Q: The target is an ArsR family transcriptional regulator from Burkholderiaceae.

Target sequence: MDYTPGISHLASLLADPGRAAMLWALMDGSARPAGELALIAGLSASSTSGHLARLSEGGLLVAETRGRNRYYRLAAPEIGVAIEALASASLASQPPRLRAVPVSRTAPPALRQARLL

Starting minibinder: MSDEEKSLKNLIEYLEKMSDEELVEWAKRMVRYYAIRVSRHEVFPDIYKELGLDKTHEKLAESYEKRLEIFRKRYPKAAKRARKELLEELAQ

Modelled complex:
Amino acid sequence: MDYTPGISHLASLLADPGRAAMLWALMDGSARPAGELALIAGLSASSTSGHLARLSEGGLLVAETRGRNRYYRLAAPEIGVAIEALASASLASQPPRLRAVPVSRTAPPALRQARLL
Amino acid sequence: MSDEEKSLKNLIEYLEKMSDEELVEWAKRMVRYYAIRVSRHEVFPDIYKELGLDKTHEKLAESYEKRLEIFRKRYPKAAKRARKELLEELAQ
Repeated sequence: MDYTPGISHLASLLADPGRAAMLWALMDGSARPAGELALIAGLSASSTSGHLARLSEGGLLVAETRGRNRYYRLAAPEIGVAIEALASASLASQPPRLRAVPVSRTAPPALRQARLL
Repeated sequence: MSDEEKSLKNLIEYLEKMSDEELVEWAKRMVRYYAIRVSRHEVFPDIYKELGLDKTHEKLAESYEKRLEIFRKRYPKAAKRARKELLEELAQ
């Protein structure tokens, strides 16, 4: 099986400050309407719509239409982990200390957090 | 209204259009998302602080917990069901 790395494509989706700001606002896993994301990014409605379409088509967001609003959320929690790792790298001018945490293998925090329900 | 109040209004509008099944799945998804963040922070707290992610984690935790509180108060049956299903799934 032959795989082509998607790193260049992913990087192109993340390269815009407005798109990065919108992705950052979605890191808690919540869905937010396009209007809220436009305010967060400091962008016009038409520019925001174009960015959200690119992020959705790129597989980073899921769009859901409910009533008169369209809502966006991260497509999977792994995307949030990747964004957090990139934010960490952008702050580091020093050698990295740790690389990856196998977050998907950690069930006890989910058991504790389920009690919030 | 403030930006916080607008964000919470948007959450309520989003949830109001959901079926019972969608409400349960939303709650389970929110818990899973937050748990991933908590597990990374709990395992590597010093590294999170060194990388400047501790303040971001605090803000996200506040947002997450407030949204779950609103959900539990408005949809107590869905919250109880979501908790039960999630605990069963994690026990496997």

A: All structures and binding outcomes here are predicted, and nothing has been measured.

Q: What happens with p.Leu11Phe, p.Leu51Phe and p.Leu60Phe in the binder?

A: This variant ranks higher and becomes the working design. Phe51, in helix 3, trades target Ser88 for Leu91, Ala92 and Pro96. Phe60, in helix 4, keeps target Met27 and Asp28 and adds Trp24. Position 11 makes no lasting contact either way. The larger rings may cover more nonpolar surface, though no single change can take the credit.

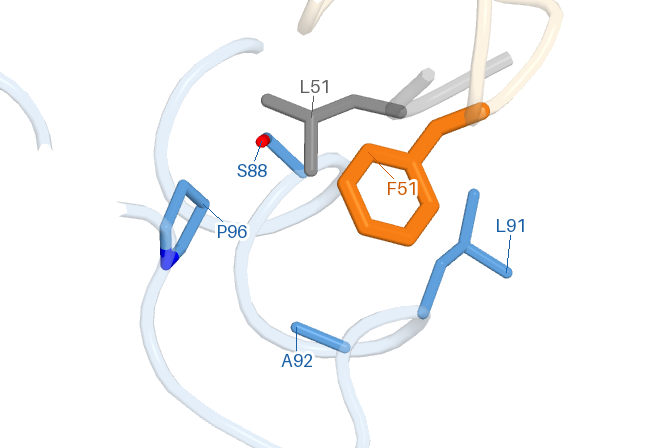
The p.Leu51Phe change near target Ser88, Leu91, Ala92 and Pro96, with the old side chain gray, the new one orange and target residues blue. Throughout, dashed lines are the polar contacts of just the one model drawn; some don't hold up in repeat predictions, and the text doesn't count them.

Q: What about p.Ser7Pro, p.Arg37Met and p.Tyr64Phe?

A: The variant ranks far lower, with no reliable placement on the target. In the working design, Ser7 hydrogen-bonds to target Arg32 and Glu36, Arg37 forms a salt bridge with target Glu84, and Tyr64 hydrogen-bonds to target Gln113. Each change removes the polar group involved, and proline may also distort helix 1.

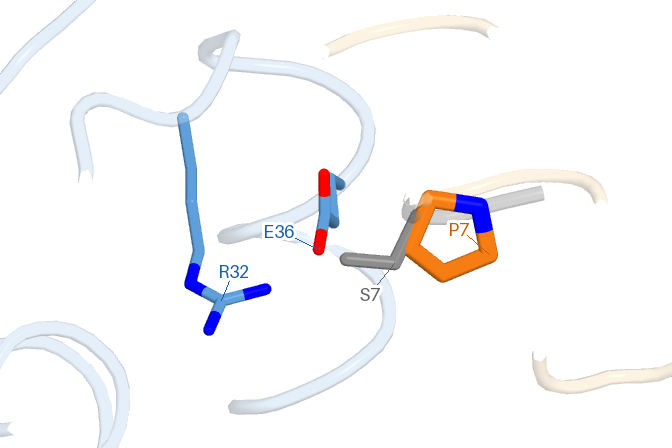
The p.Ser7Pro change, laid onto the earlier pose, beside target Arg32 and Glu36.

Q: How do p.Ser7Asn, p.Ile47Leu and p.Leu90Ile fare?

A: They rank far lower. Asn7 still touches target Glu36 but lacks serine's hydrogen bonds. Leu47 only grazes target Arg97 and Leu98, where isoleucine sat closely, while Ile90 keeps target Ala110 and Leu111. Even conservative swaps may spoil a local fit.

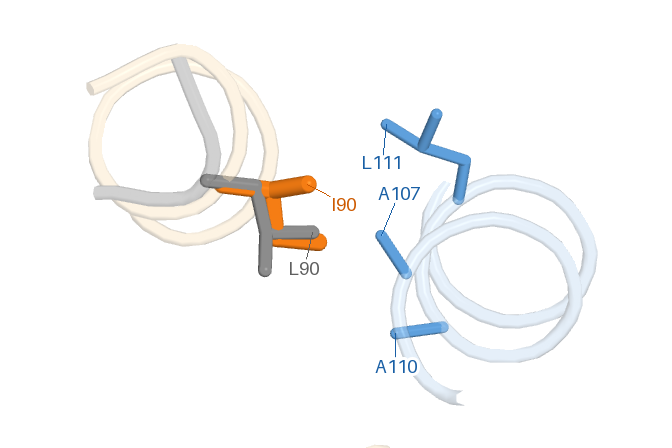
The p.Leu90Ile change beside target Ala107, Ala110 and Leu111.

Q: And p.Glu22Phe with p.Glu65Gln?

A: This pair ranks far lower. Glu22's salt bridge with target Arg66 disappears, and phenylalanine finds no steady partner. Position 65 skims target Leu116 either way. The binder shifts and its Asn10 loses target Pro33 and Glu36, so the charge pair may have helped hold that pose.

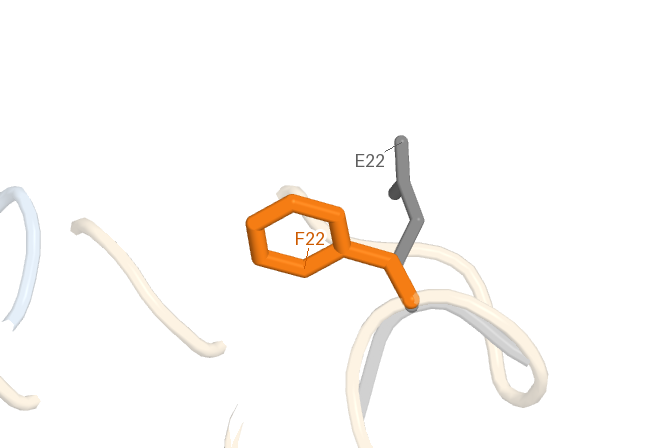
The p.Glu22Phe change, with the old binder laid onto the new pose and no target residue close enough to draw.

Q: What comes of p.Ile47Ser, p.Leu53Phe and p.Ser63Asp?

A: The result ranks far lower. Small Ser47 loses target Arg97 and Leu98, and Phe53 lies against target Ala21 and Trp24 instead of Ser88. Ser63's hydrogen bond to target Asp28 is gone, plausibly because the new aspartate repels that acid.

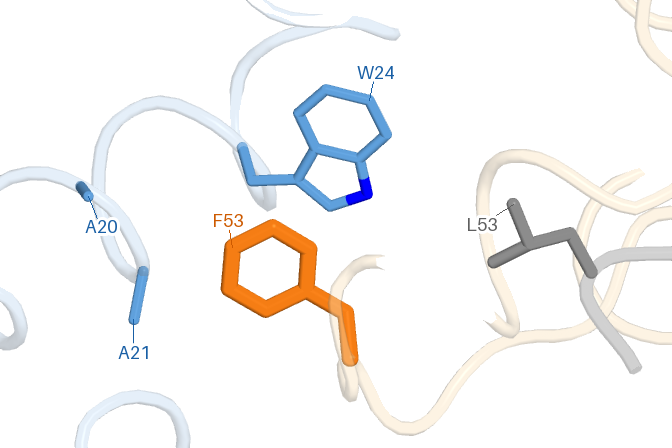
The p.Leu53Phe change near target Ala20, Ala21 and Trp24, with the old binder laid onto the new pose.

Q: What do p.Tyr33Arg and p.Ser39Ala do in helix 2?

A: Together they rank far higher, giving a new working design. Like tyrosine, Arg33 hydrogen-bonds to the backbone of target Met27, but it also lies along target Gly80 and forms a salt bridge with Glu84. Ala39 meets target Leu91, where serine had no steady partner. Both suit their surroundings, one acidic and one nonpolar. The pose also shifts, bringing binder Asp3 against target Pro33, Gly35 and Glu36, so the gain may be spread widely.

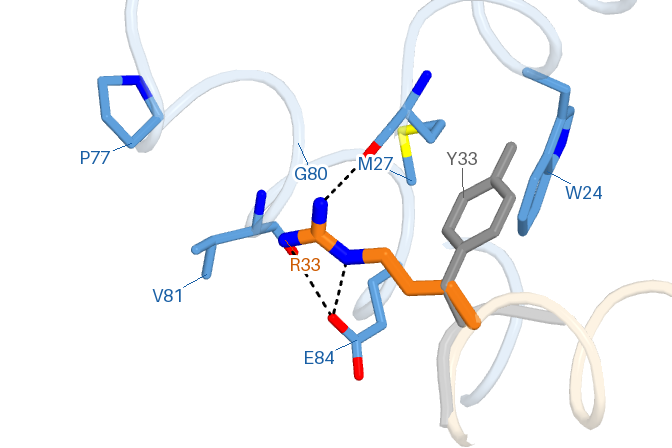
The p.Tyr33Arg change near target Met27, Gly80 and Glu84, with the old binder laid onto the new pose.

Q: Where do p.Lys6Glu, p.Arg37Met and p.Leu87Glu leave things?

A: The variant ranks about the same, so the working design stays. Lys6 hydrogen-bonds to target Asn69, whereas Glu6 bonds to Tyr71. Met37 loses arginine's contact with target Trp24, and Glu87 rests on target Leu111, which leucine only brushed. These effects may be small or may cancel.

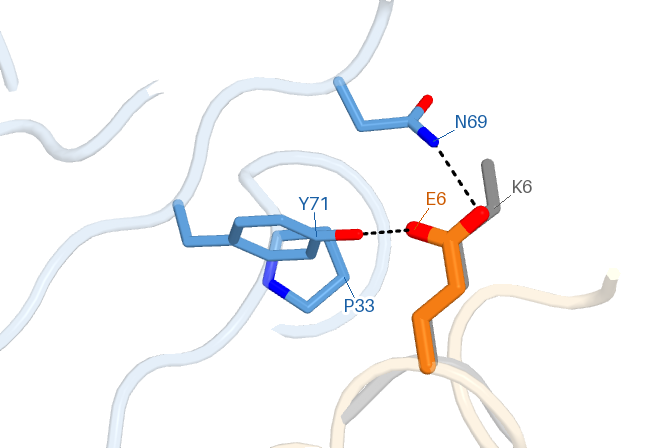
The p.Lys6Glu change beside target Pro33, Asn69 and Tyr71.

Q: How about p.Asp3Phe, p.Ser7Ala and p.Ala35Tyr?

A: That combination ranks lower. Phe3 keeps aspartate's neighbours, and Tyr35 adds target Gln113 to Pro109 and Ala110. Ala7, however, cannot make serine's hydrogen bond to target Glu36. The extra bulk may not make up for that loss.

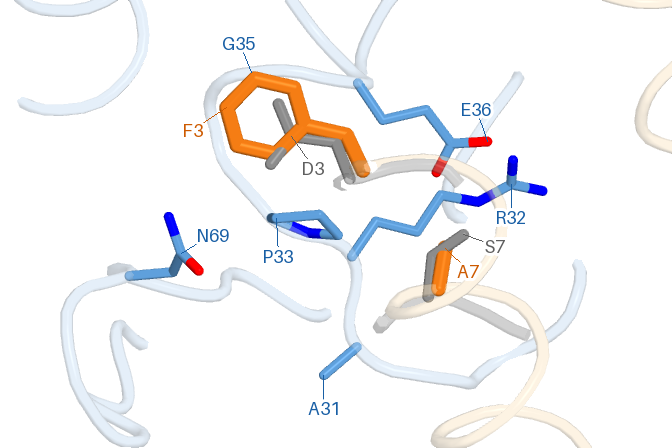
The p.Asp3Phe and p.Ser7Ala changes near target Arg32, Pro33, Gly35 and Glu36.

Q: What follows from p.Arg33Pro, p.Arg40Gln and p.Leu68Ile?

A: The variant ranks far lower, and its position on the target is uncertain. Proline cannot reproduce Arg33's bonds to target Met27 and Glu84, and probably disrupts helix 2. The other changes alter Arg40, which lay against target Ala87 and Leu91, and Leu68, which met target Leu116.

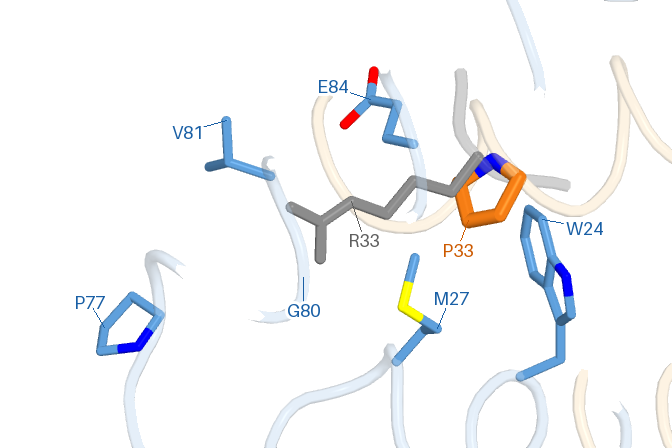
The p.Arg33Pro change, laid onto the earlier pose, near target Met27, Gly80 and Glu84.

Q: And p.Met30Gln, p.Arg33Leu and p.Leu90Ile?

A: These rank far lower. Leu33 touches target Glu84 but offers neither the salt bridge nor the hydrogen bond to target Met27. Gln30 hardly reaches Met27, whereas methionine lay against it and Asp28. Ile90 keeps leucine's contacts, so the helix 2 changes seem the likelier cause.

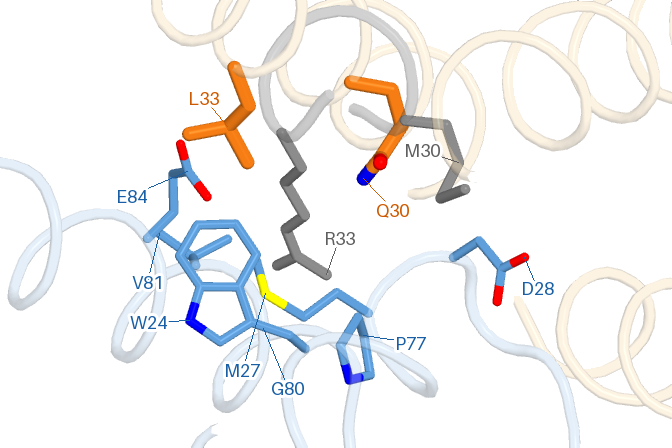
The p.Arg33Leu and p.Met30Gln changes near target Met27, Asp28 and Glu84.

Q: What happens in helix 4 with p.Lys59Arg, p.Leu68Val and p.Phe71Arg?

A: The variant ranks far lower, and no dependable complex emerges. Lys59 lay along target Leu39 and Ile40, while Leu68 and Phe71 met target Leu116 and Leu117. A shorter side chain and a new charge probably suit those terminal leucines poorly.

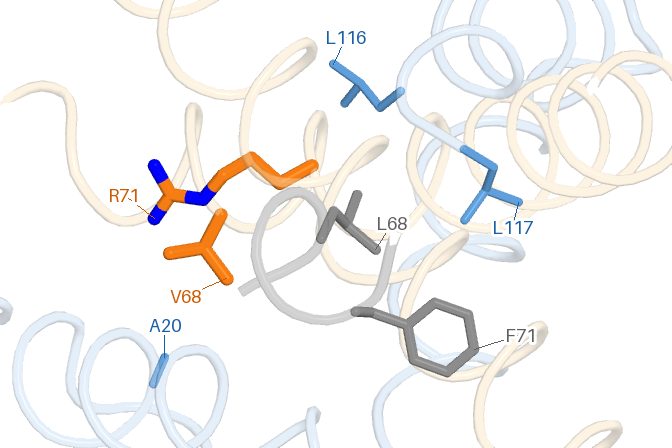
The p.Leu68Val and p.Phe71Arg changes, laid onto the earlier pose, near target Leu116 and Leu117.

Q: How do p.Lys6Glu, p.Phe44Met and p.Phe60Leu turn out?

A: They rank higher and are carried into the working design. Glu6 again hydrogen-bonds to target Tyr71 in place of Asn69. Met44, in a loop, settles against target Gln94, which phenylalanine only grazed. Leu60, the starting residue restored, keeps target Trp24 and Ala25 and adds Ile40. Binder Arg40 and Tyr64 also gain hydrogen bonds to the target backbone. Flexible side chains may fit this shifted pose better than rings, though their effects are not separated.

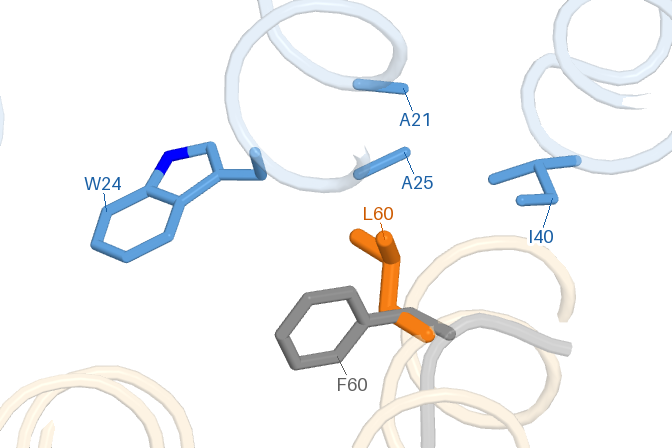
The p.Phe60Leu change among target Ala21, Trp24, Ala25 and Ile40.

Q: What about p.Arg67Met with p.Leu87Ala?

A: This pair ranks far lower, without a trustworthy pose. Arg67 formed salt bridges with target Asp28 and Glu36 and a hydrogen bond with Ser30. Methionine can replace none of these, which may outweigh any relief from repulsion by target Arg32. Alanine also shortens the side chain that met target Leu111.

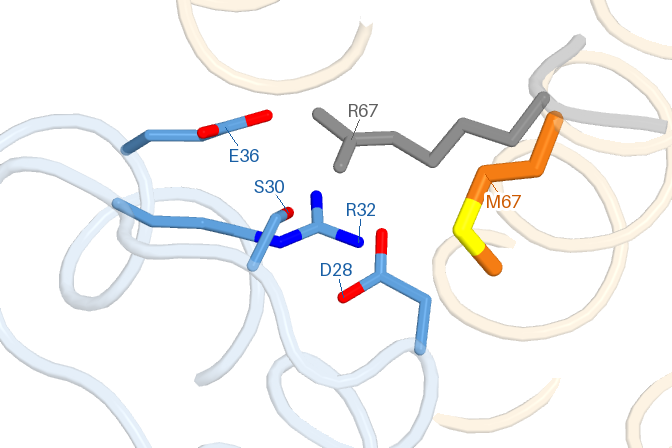
The p.Arg67Met change, laid onto the earlier pose, near target Asp28, Ser30, Arg32 and Glu36.

Q: And p.Phe11Arg with p.Arg83Tyr?

A: Here the variant ranks far lower and cannot be placed reliably. Phe11 rested on target Ser30, and Arg83, in helix 5, on target Ala114 and Leu117. Those contacts alone do not explain so large a drop.

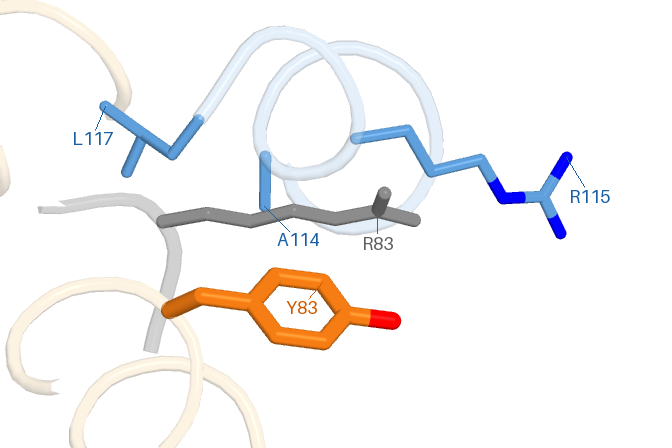
The p.Arg83Tyr change near target Ala114, Arg115 and Leu117.

Q: What is the effect of p.Arg32Tyr, p.Arg33Leu and p.Ala79Val?

A: The trio ranks far lower. Both binder arginines formed salt bridges with target Glu84. In a shifted pose, Tyr32 instead meets target Pro77 and Gln113, and Leu33 meets target Pro77 and Gly80. Val79 keeps alanine's contact with target Leu117. Losing the positive charges at Glu84 is a plausible cause.

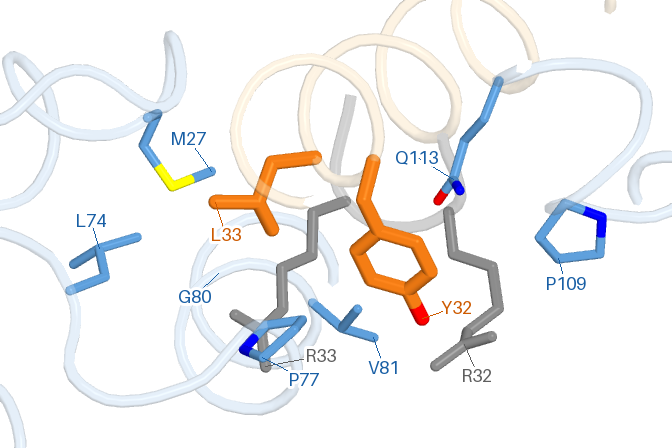
The p.Arg33Leu and p.Arg32Tyr changes near target Pro77, Gly80 and Gln113.

Q: How do p.Glu6Leu and p.Asn10Leu fare in helix 1?

A: They rank far lower. Both leucines lie against target Arg66 and Tyr71, but the side-chain hydrogen bonds from Glu6 to target Tyr71 and from Asn10 to target Ala31 and Arg66 vanish. Binder Ser7 also loses target Glu36. Although other hydrogen bonds form, this patch appears to prefer the polar pair.

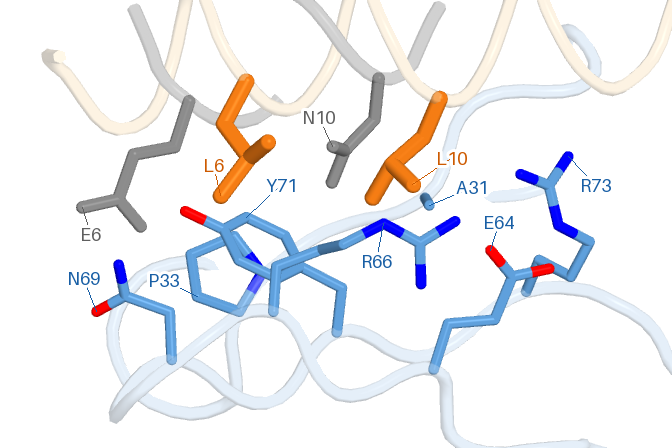
The p.Asn10Leu and p.Glu6Leu changes near target Ala31, Arg66, Asn69 and Tyr71.

Q: What do p.Tyr14Gln and p.Val31Asn bring?

A: A variant that ranks far lower. Gln14 keeps target Ser30 but loses the ring's contact with Gly29. Asn31 keeps target Gln113 and Leu117 but loses Ala114. Polar amides probably cover these surfaces less well than tyrosine and valine.

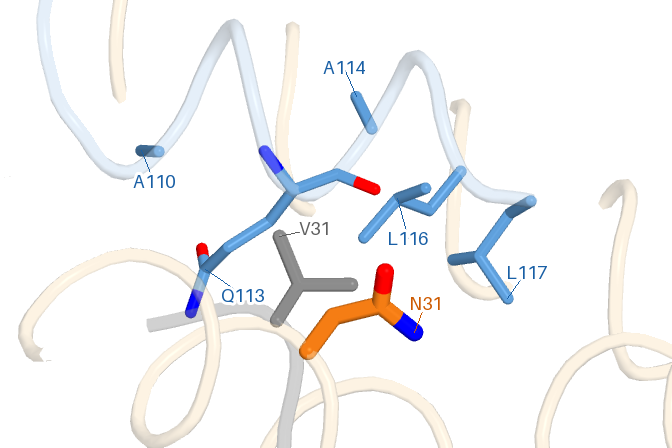
The p.Val31Asn change near target Gln113, Ala114 and Leu117.

Q: Which design is best overall?

A: The working design carrying p.Lys6Glu, p.Leu11Phe, p.Tyr33Arg, p.Ser39Ala, p.Phe44Met and p.Leu51Phe. It ranks far higher than the start, and its interface is predicted with confidence.

Its sequence: MSDEEESLKNFIEYLEKMSDEELVEWAKRMVRRYAIRVARHEVMPDIYKEFGLDKTHEKLAESYEKRLEIFRKRYPKAAKRARKELLEELAQ

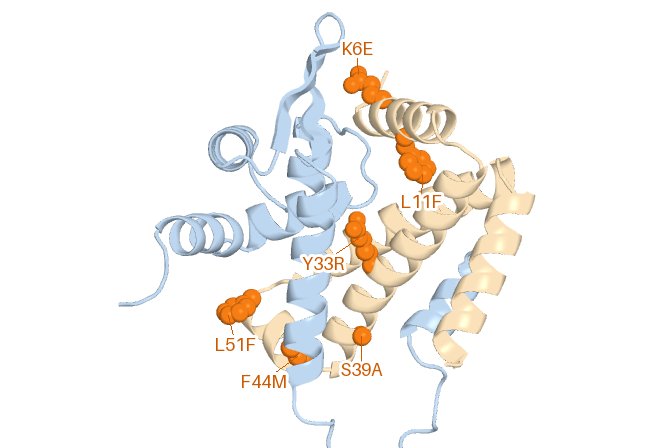
The whole final complex, with the target pale blue, the binder pale orange and side chains that differ from the start as orange spheres.

Q: What does this target want from a binder?

A: The predictions favor arginines facing its acids: binder Arg32 and Arg33 at target Glu84, and binder Arg67 at target Asp28 and Glu36. In helix 1, they favor hydrogen-bonding side chains, with Ser7 at target Glu36, Asn10 at target Ala31 and Arg66, and Glu6 or lysine near target Tyr71.

Elsewhere they favor nonpolar contact. Binder Val31, Leu68 and Leu90 cover the target's C-terminal stretch from Ala110 to Leu117, binder Ala39 meets target Leu91, and binder Leu60 fits among target Trp24, Ala25 and Ile40.

They argue against helical prolines, stripping those arginines or hydrogen bonds, putting polar groups at nonpolar contacts, and assuming that bigger rings always help. Every variant combines changes, so each preference remains an inference.